A binder for this site had to cover a helical surface on which aromatic and aliphatic side chains lie among charged ones. Burying nonpolar groups is generally favorable, but any polar group buried with them loses water and needs a new partner. The target was a hemerythrin-like domain-containing protein from Fibrobacter sp.

Target sequence: MDDVAHYQLGIDEMDVQHQYLFKLFDSLERGTTVSNSTAMKNVLAEIERFLNFHLHAEEYLMRIYEFPGFAVHQSDHENAVTKFLQFLDDFDAGRLNPAALRIFLTGWLMEHSRQSDSLYAVYIKKKREEVFNSAVS

Starting minibinder, 71 residues: MLVFYDPETGILFMAGMKDNRILLAVIDKDGNRTVYDVDDDDSKMDPSVRRFKRMFKKSKAYRKLLNKINQ

In silico complex, binder last:
């Protein structure tokens, strides 16, 4: 299987979290995706916990730097979480398609990172350079 | 550049390059600034600065800056 090149924001802490999320999403396919409801429940719980942690960490970062696009970005997060929760409802009903969930999560994170996260990344990197240059001058 | 903000103390740690030098900047909650060269003696640094420096020197950011200097 070819490793998909993941978009790098250039904000190390967020790039590391994205890499971990992609690894978690990939486990849905590799774990013989419907072989054991307990194993699937554990994987879904870990995805839920870390996805929420990551999205809130991004929002926190945007708030600290007063990123002007925060409200729109947060709305995109809320929409994705709503869709993810629908997949969890499907799991509880015995109707989860793990491959479909993996495709959704991976596709969303790739597109969201490139199109939406990149905007705050450019803004925050510029702010960080300004603060650093001022501090060391 | 590596950046770490400690919300408990309000201290902002930054590591980057200026004028071909790798520098650490520590900015406290009141805006006071302390600047170190990455090669400065650890004995002159508070423990939190030493922890940040160690984290930085293990990071991709540091490796990239070293490569730029060595060209």
């Amino acid at each position: 299987m070819d490793d998909v090149a993941h978009y790098q924001l250039g904000i190390d802490e967020m790039d590391v979290q994205h890499q971990y999320l992609f690894k978690l999403f990939d486990s849905l396919e590799r774990g013989t995706t419907v072989s054991n409801s307990t194993a699937m429940k554990n994987v879904l719980a870990e995805i839920e916990r870390f996805l929420n942690f990551h999205l809130h960490a991004e929002e926190y970062l945007m708030r600290i730097y007063e990123f002007p696009g925060f409200a729109v970005h947060q709305s995109d997060h809320e929409n994705a979480v709503t869709k993810f929760l629908q997949f969890l409802d499907d799991f509880d009903a015995g109707r989860l398609n793990p491959a479909a969930l993996r495709i959704f999560l991976t596709g969303w994170l790739m597109e969201h990172s490139r199109q939406s996260d990149s905007l705050y990344a450019v803004y925050i990197k510029k702010k960080r350079e300004e603060v650093f240059n001022s501090a060391v001058s | 550049m590596l950046v770490f903000y400690d919300p408990e103390t309000g201290i902002l740690f930054m590591a980057g390059m200026k004028d071909n030098r790798i520098l650490l900047a520590v900015i406290d909650k009141d805006g006071n600034r302390t600047v170190y060269d990455v090669d400065d003696d650890d004995s002159k640094m508070d423990p939190s600065v030493r922890r940040f420096k160690r984290m930085f020197k293990k990071s991709k950011a540091y490796r990239k800056l070293l490569n730029k200097i060595n060209q």

All structures and effects described here came from a structure prediction model, and real binding may differ.

The binder's strands faced a stretch of the target running from Arg128 to Val136, and its first strand also lay near the target's Tyr60 and Ile64. Each mutant was built from, and compared with, the parent sequence, meaning the best design up to that point.

## Mutant 1: Met14→Tyr

Binder Met14, on the second strand, rested against the target's Arg128, Val131 and Phe132. With tyrosine there, the modelled interaction got weaker. The ring kept those neighbors and hydrogen-bonded to target Tyr65, while binder Tyr5 gained a hydrogen bond to target Tyr60. These gains did not explain the decline, though a rigid ring may have fitted less comfortably than methionine's flexible chain.

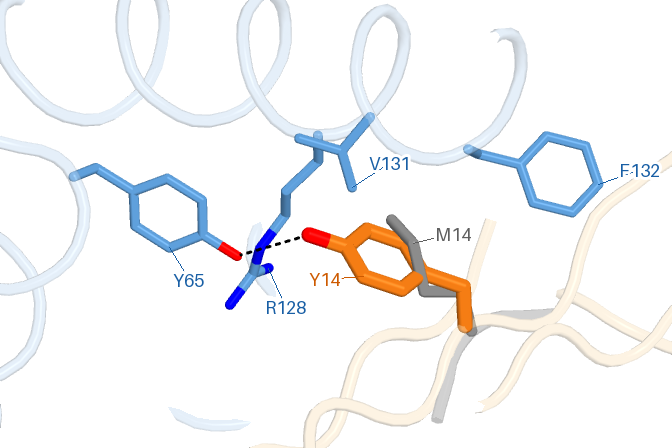
Met14→Tyr beside target Tyr65, Arg128, Val131 and Phe132, with the old side chain in gray, the new one in orange and target residues in blue. In every panel, a dashed line is a polar contact in that particular model; only those that persist from model to model count as bonds in the text.

## Mutant 2: Gly16→Trp and Ile27→Trp

Gly16, on the second strand, only grazed target Phe132, and Ile27, on the third, lay against target Ala135. The pair was predicted to impair binding severely. The model could no longer place the binder reliably, so no new contacts could be read. Crowding by one or both indole rings was a plausible cause.

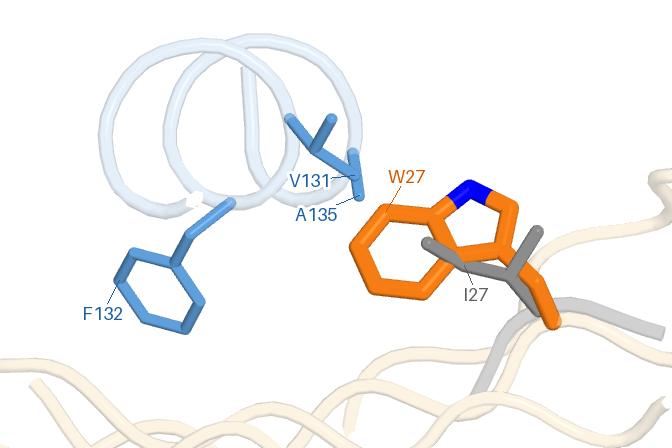
Ile27→Trp, laid onto the earlier design's pose, with target Val131, Phe132 and Ala135.

## Mutant 3: Tyr5→Glu and Arg33→Lys

Tyr5, on the first strand, made only glancing contact with target Tyr60 and Ile64. Arg33, on the fourth, touched target Ala135 and hydrogen-bonded to the backbone of target Ser134. The modelled interaction got stronger, and this mutant became the parent sequence.

Glu5 formed a salt bridge with target Arg128, hydrogen-bonded to Tyr65 and lay against Ile64 and Tyr65, although it also approached the like charge of target Glu13. Lys33 kept the Ala135 contact but not the hydrogen bond. The carboxylate's new partners were the likelier source of the gain, but neither edit was tested alone.

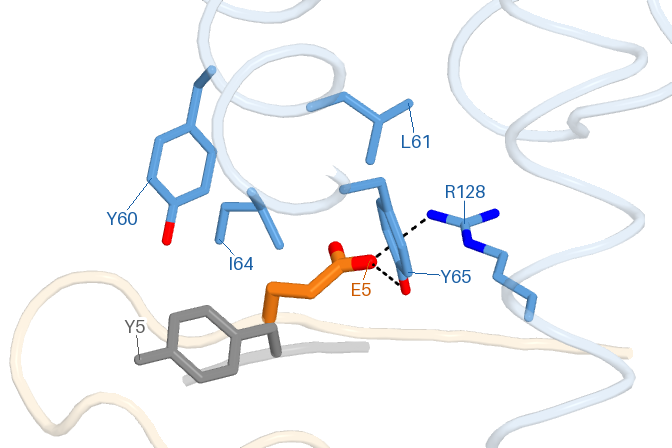
Tyr5→Glu among target Tyr60, Leu61, Ile64, Tyr65 and Arg128.

## Mutant 4: Glu5→Lys and Met14→Val

Glu5 linked the target's Tyr65 and Arg128, while Met14 spanned its Arg128, Val131 and Phe132. Predicted binding suffered badly. Lys5 found no stable partner, and Val14 reached only Phe132, which binder Lys18 and Leu23 now touched as Ala25 lost it. Reversing a charge beside arginine and shortening a nonpolar chain could each have contributed.

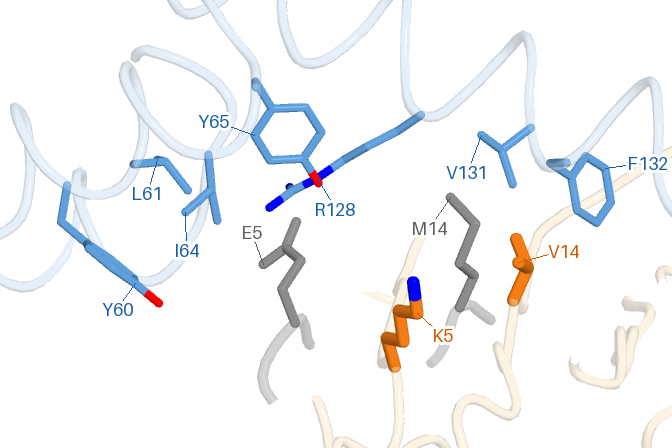
Met14→Val and Glu5→Lys with target Tyr60, Leu61, Ile64, Tyr65, Arg128, Val131 and Phe132.

## Mutant 5: Ala15→Val

Ala15, on the second strand, was at the fringe of target Phe132. This edit weakened the modelled interaction. Valine stayed just as peripheral, but binder Ile27 lost target Ala135, and Lys18 gained a hydrogen bond to the backbone of target Val136. The branched side chain may have shifted the sheet while adding no useful contact of its own.

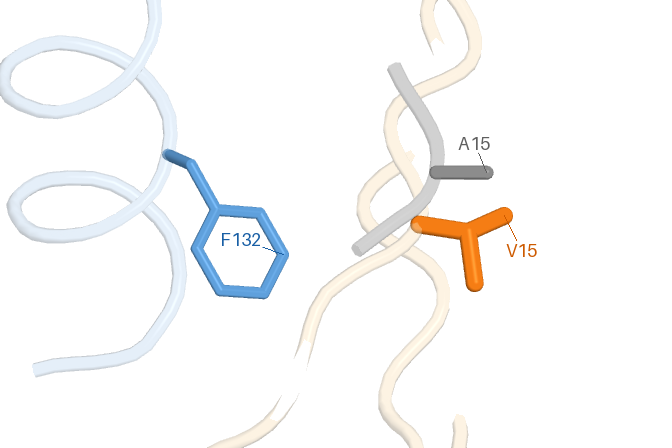
Ala15→Val near target Phe132.

## Mutant 6: Val3→Phe and Ala61→Phe

Val3, on the first strand, leaned on target Arg128, and Ala61, in the binder's second helix, scarcely reached target Asp12. Together the edits were predicted to impair binding. Phe3 still met Arg128, while Phe61 made no lasting contact. Binder Met1 lost target Glu129 and Met14 lost Arg128, suggesting that the ring at position 3 displaced its neighbors, though an effect of Phe61 could not be excluded.

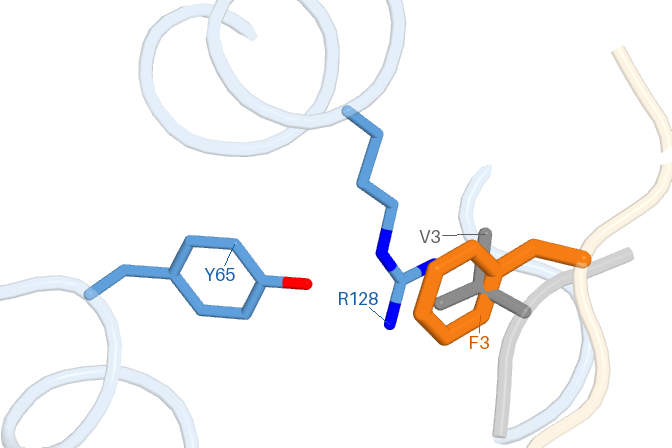
Val3→Phe with target Tyr65 and Arg128.

## Mutant 7: Val3→Thr

Val3, still lying against target Arg128, had one methyl group exchanged for a hydroxyl. The modelled interaction became much stronger, and the edit was carried into the parent sequence.

Thr3 kept the Arg128 contact. Farther along the strand, Glu5 now reached target Leu61, and Asp6 made a backbone hydrogen bond to target Tyr60. A small, more polar residue may have suited the charged surroundings and let the strand settle, although no hydrogen bond from threonine to the target appeared.

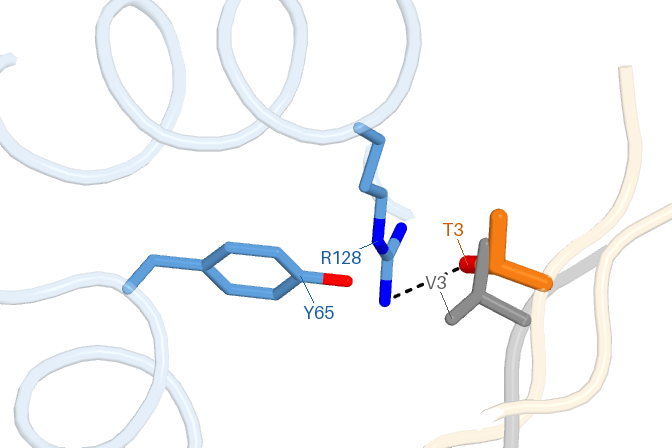
Val3→Thr with target Tyr65 and Arg128.

## Mutant 8: Pro7→Lys and Lys18→Pro

Pro7, in a loop, sat against target Tyr60, and Lys18, on the second strand, against target Val136. Predicted binding declined. Both replacements kept these contacts, and Pro18 added target Phe132, but Asp6 lost its backbone bond to Tyr60. Loosening the loop or putting proline, which lacks an amide hydrogen, into a strand might have been responsible.

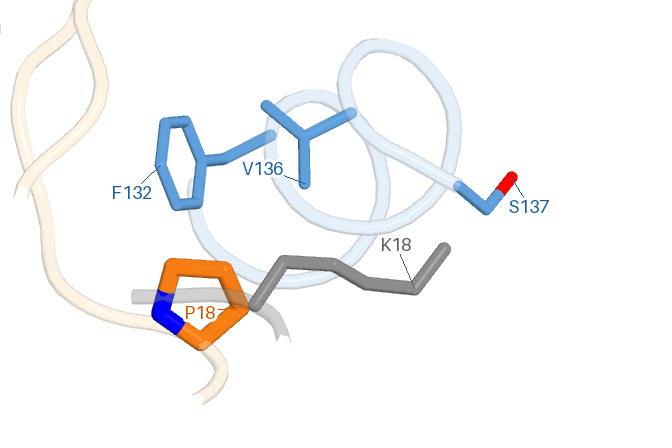
Lys18→Pro with target Phe132, Val136 and Ser137.

## Mutant 9: Met1→Asp

At the binder's N-terminus, Met1 lay across target Arg128, Glu129 and Phe132. Aspartate left the modelled interaction weaker. It held no consistent contact, even with an arginine nearby. Its short, charged side chain probably could not replace methionine's nonpolar reach, and Glu129 may have repelled it.

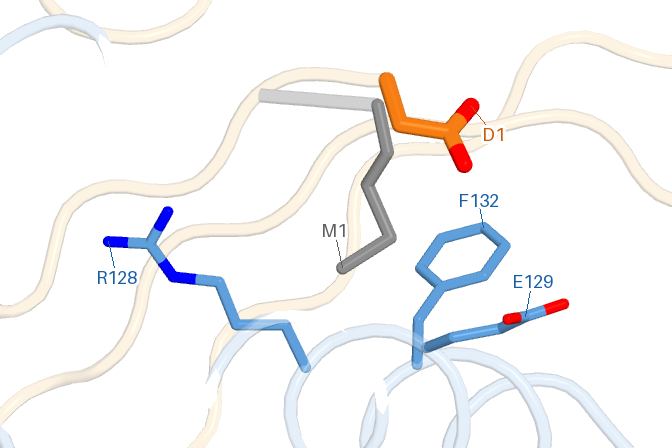
Met1→Asp with target Arg128, Glu129 and Phe132.

## Mutant 10: Glu5→Val and Met17→Phe

Glu5 touched target Leu61, Ile64 and Tyr65 and had polar bonds to Tyr65 and Arg128, whereas Met17, on the second strand, only brushed target Phe132. A large loss of binding was predicted. Val5 retained Ile64 alone, binder Pro7 lost target Tyr60, and Phe17 remained marginal. The missing carboxylate seemed the likelier cause, though the edits were not separated.

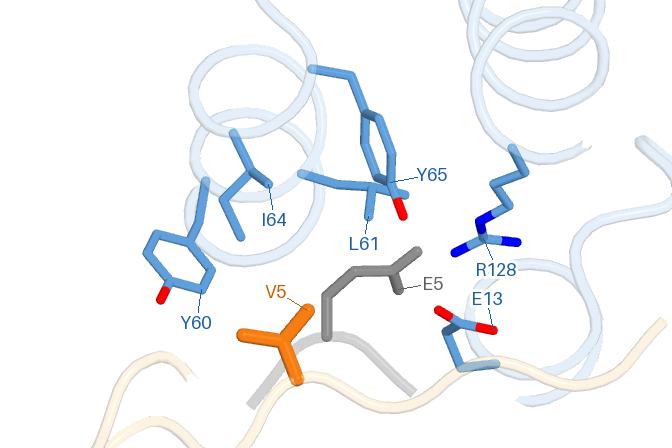
Glu5→Val with target Glu13, Tyr60, Leu61, Ile64, Tyr65 and Arg128.

## Mutant 11: Gly16→Phe

Gly16, lacking a side chain, came just within reach of target Phe132. Phenylalanine made the modelled interaction far weaker, and no dependable binding arrangement emerged. A large ring here was thus disruptive by itself, as tryptophan may have been earlier. Glycine probably left room for the target helix to approach the sheet.

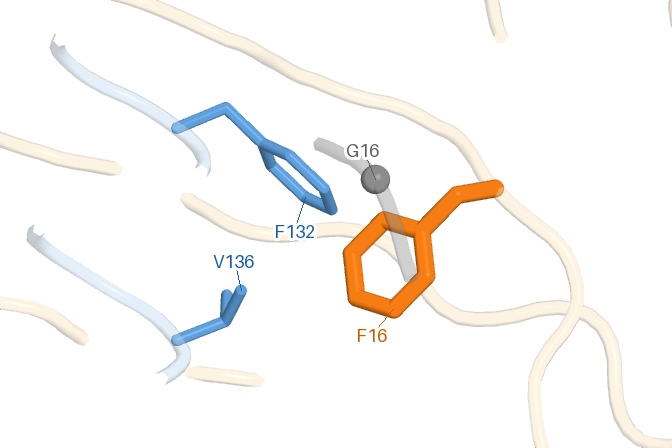
Gly16→Phe with target Phe132 and Val136.

## Mutant 12: Val35→Ile

Val35, on the fourth strand, contacted target Val136. Predicted binding was essentially unchanged, and the parent sequence kept valine. Ile35 reached target Ala135 as well as Val136, so the position apparently had room for an extra carbon but little to gain from it.

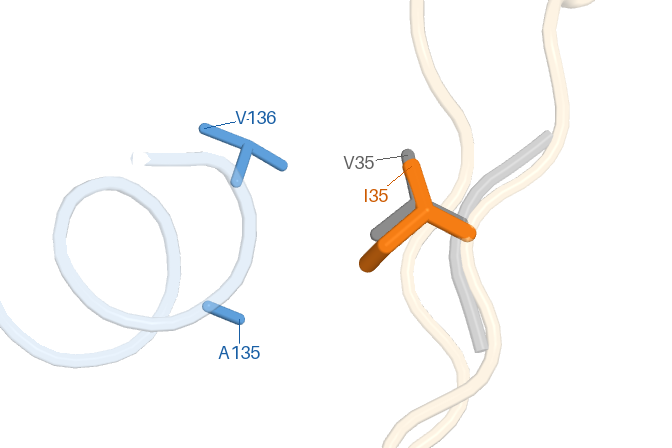
Val35→Ile with target Ala135 and Val136.

## Mutant 13: Met17→Gln and Leu23→Val

Met17 skimmed target Phe132, and Leu23, on the third strand, rested on target Val136. The modelled interaction stayed about level, and neither edit was retained. Gln17 remained on the margin, while Val23 traded Val136 for Phe132. One nonpolar contact may simply have stood in for another.

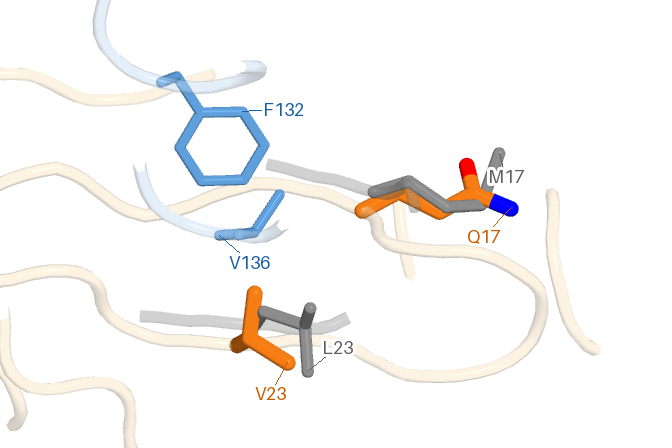
Leu23→Val and Met17→Gln with target Phe132 and Val136.

## Mutant 14: Glu5→Lys

Glu5, bonded to target Arg128 and Tyr65 yet close to target Glu13, was now changed alone. The edit was predicted to impair binding greatly. Lys5 settled on no partner, and binder Asp6 and Pro7 both lost target Tyr60, although Lys33 gained a hydrogen bond to target Ser134. Pairing with Arg128 and Tyr65 apparently mattered more than relieving repulsion from Glu13.

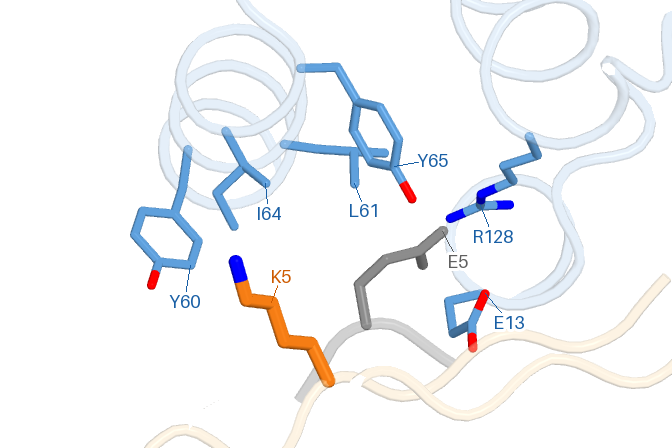
Glu5→Lys with target Glu13, Tyr60, Leu61, Ile64, Tyr65 and Arg128.

## Mutant 15: Glu5→Met and Lys18→Thr

Glu5 joined the target's Leu61, Ile64, Tyr65 and Arg128, and Lys18 lay on its Val136. Here the modelled interaction weakened sharply. Thr18 preserved its contact, but Met5 touched only Ile64, and Asp6 and Pro7 again lost target Tyr60. Thr18 may have contributed, but the pattern matched the valine and lysine mutants at position 5, suggesting that length could not substitute for a carboxylate.

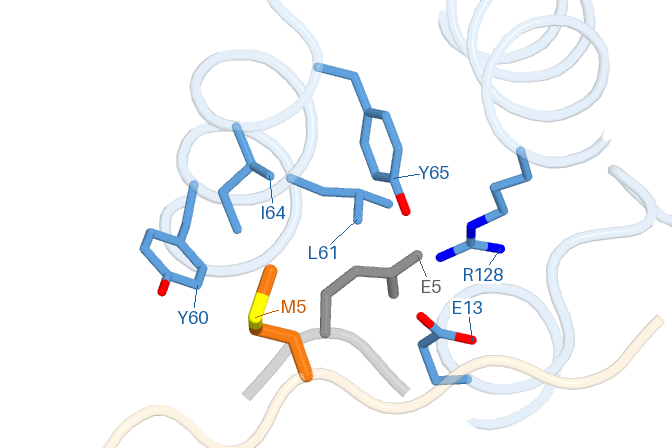
Glu5→Met with target Glu13, Tyr60, Leu61, Ile64, Tyr65 and Arg128.

## Mutant 16: Leu23→Ile and Ile27→Leu

On the third strand, Leu23 met target Val136 and Ile27 met target Ala135. Swapping the isomers was predicted to impair binding. Both positions kept their partners, so the contacts offered no explanation. Moving a branch point may have altered the fit at either site.

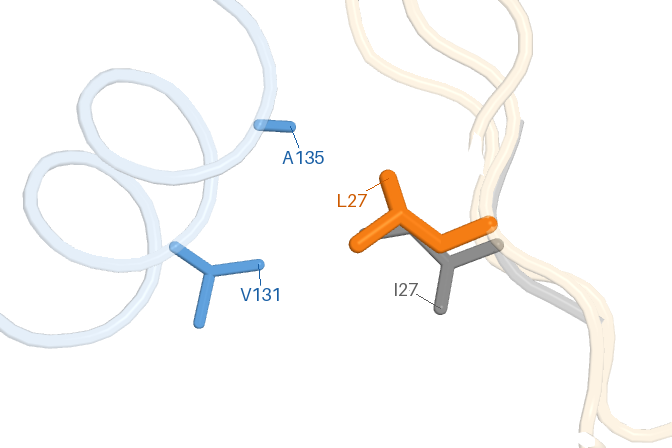
Ile27→Leu with target Val131 and Ala135.

## The final design and its site

Mutant 7 was the best overall, carrying Val3→Thr, Tyr5→Glu and Arg33→Lys. Its interface was modelled with confidence, and its predicted binding was much stronger than that of the starting design.

Final sequence: MLTFEDPETGILFMAGMKDNRILLAVIDKDGNKTVYDVDDDDSKMDPSVRRFKRMFKKSKAYRKLLNKINQ

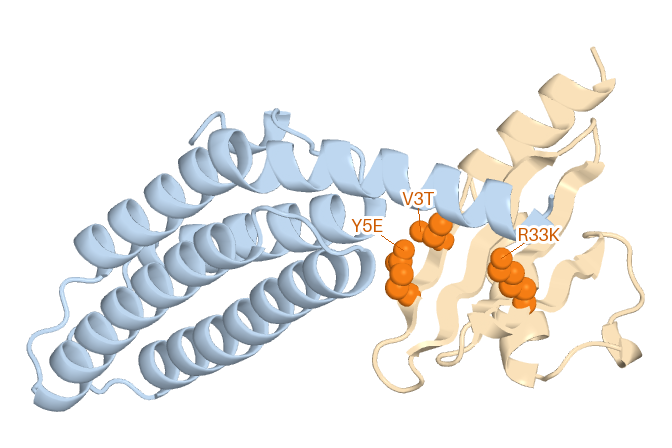
The final complex, with the target in pale blue, the binder in pale orange and side chains that differ from the start as orange spheres.

The predictions favored a polar anchor beside a closely fitted nonpolar patch. At binder position 5 they favored glutamate, paired with target Arg128 and Tyr65, and at position 3 a small, polar threonine against Arg128. The same stretch of backbone held Asp6 and Pro7 against target Tyr60.

Around target Phe132, they favored flexible methionines at binder positions 1 and 14, with glycine at 16 and alanine at 15. Target Ala135 and Val136 were covered by the binder's Leu23, Ile27 and Val35 and by Lys18 and Lys33, with some latitude for similar aliphatic residues at 35 and perhaps 23.

The changes to avoid, on these predictions, were removing or reversing the charge at position 5, putting aspartate at 1, and adding bulk at 14, 15 or especially 16, since an extra contact did not reliably mean stronger modelled binding.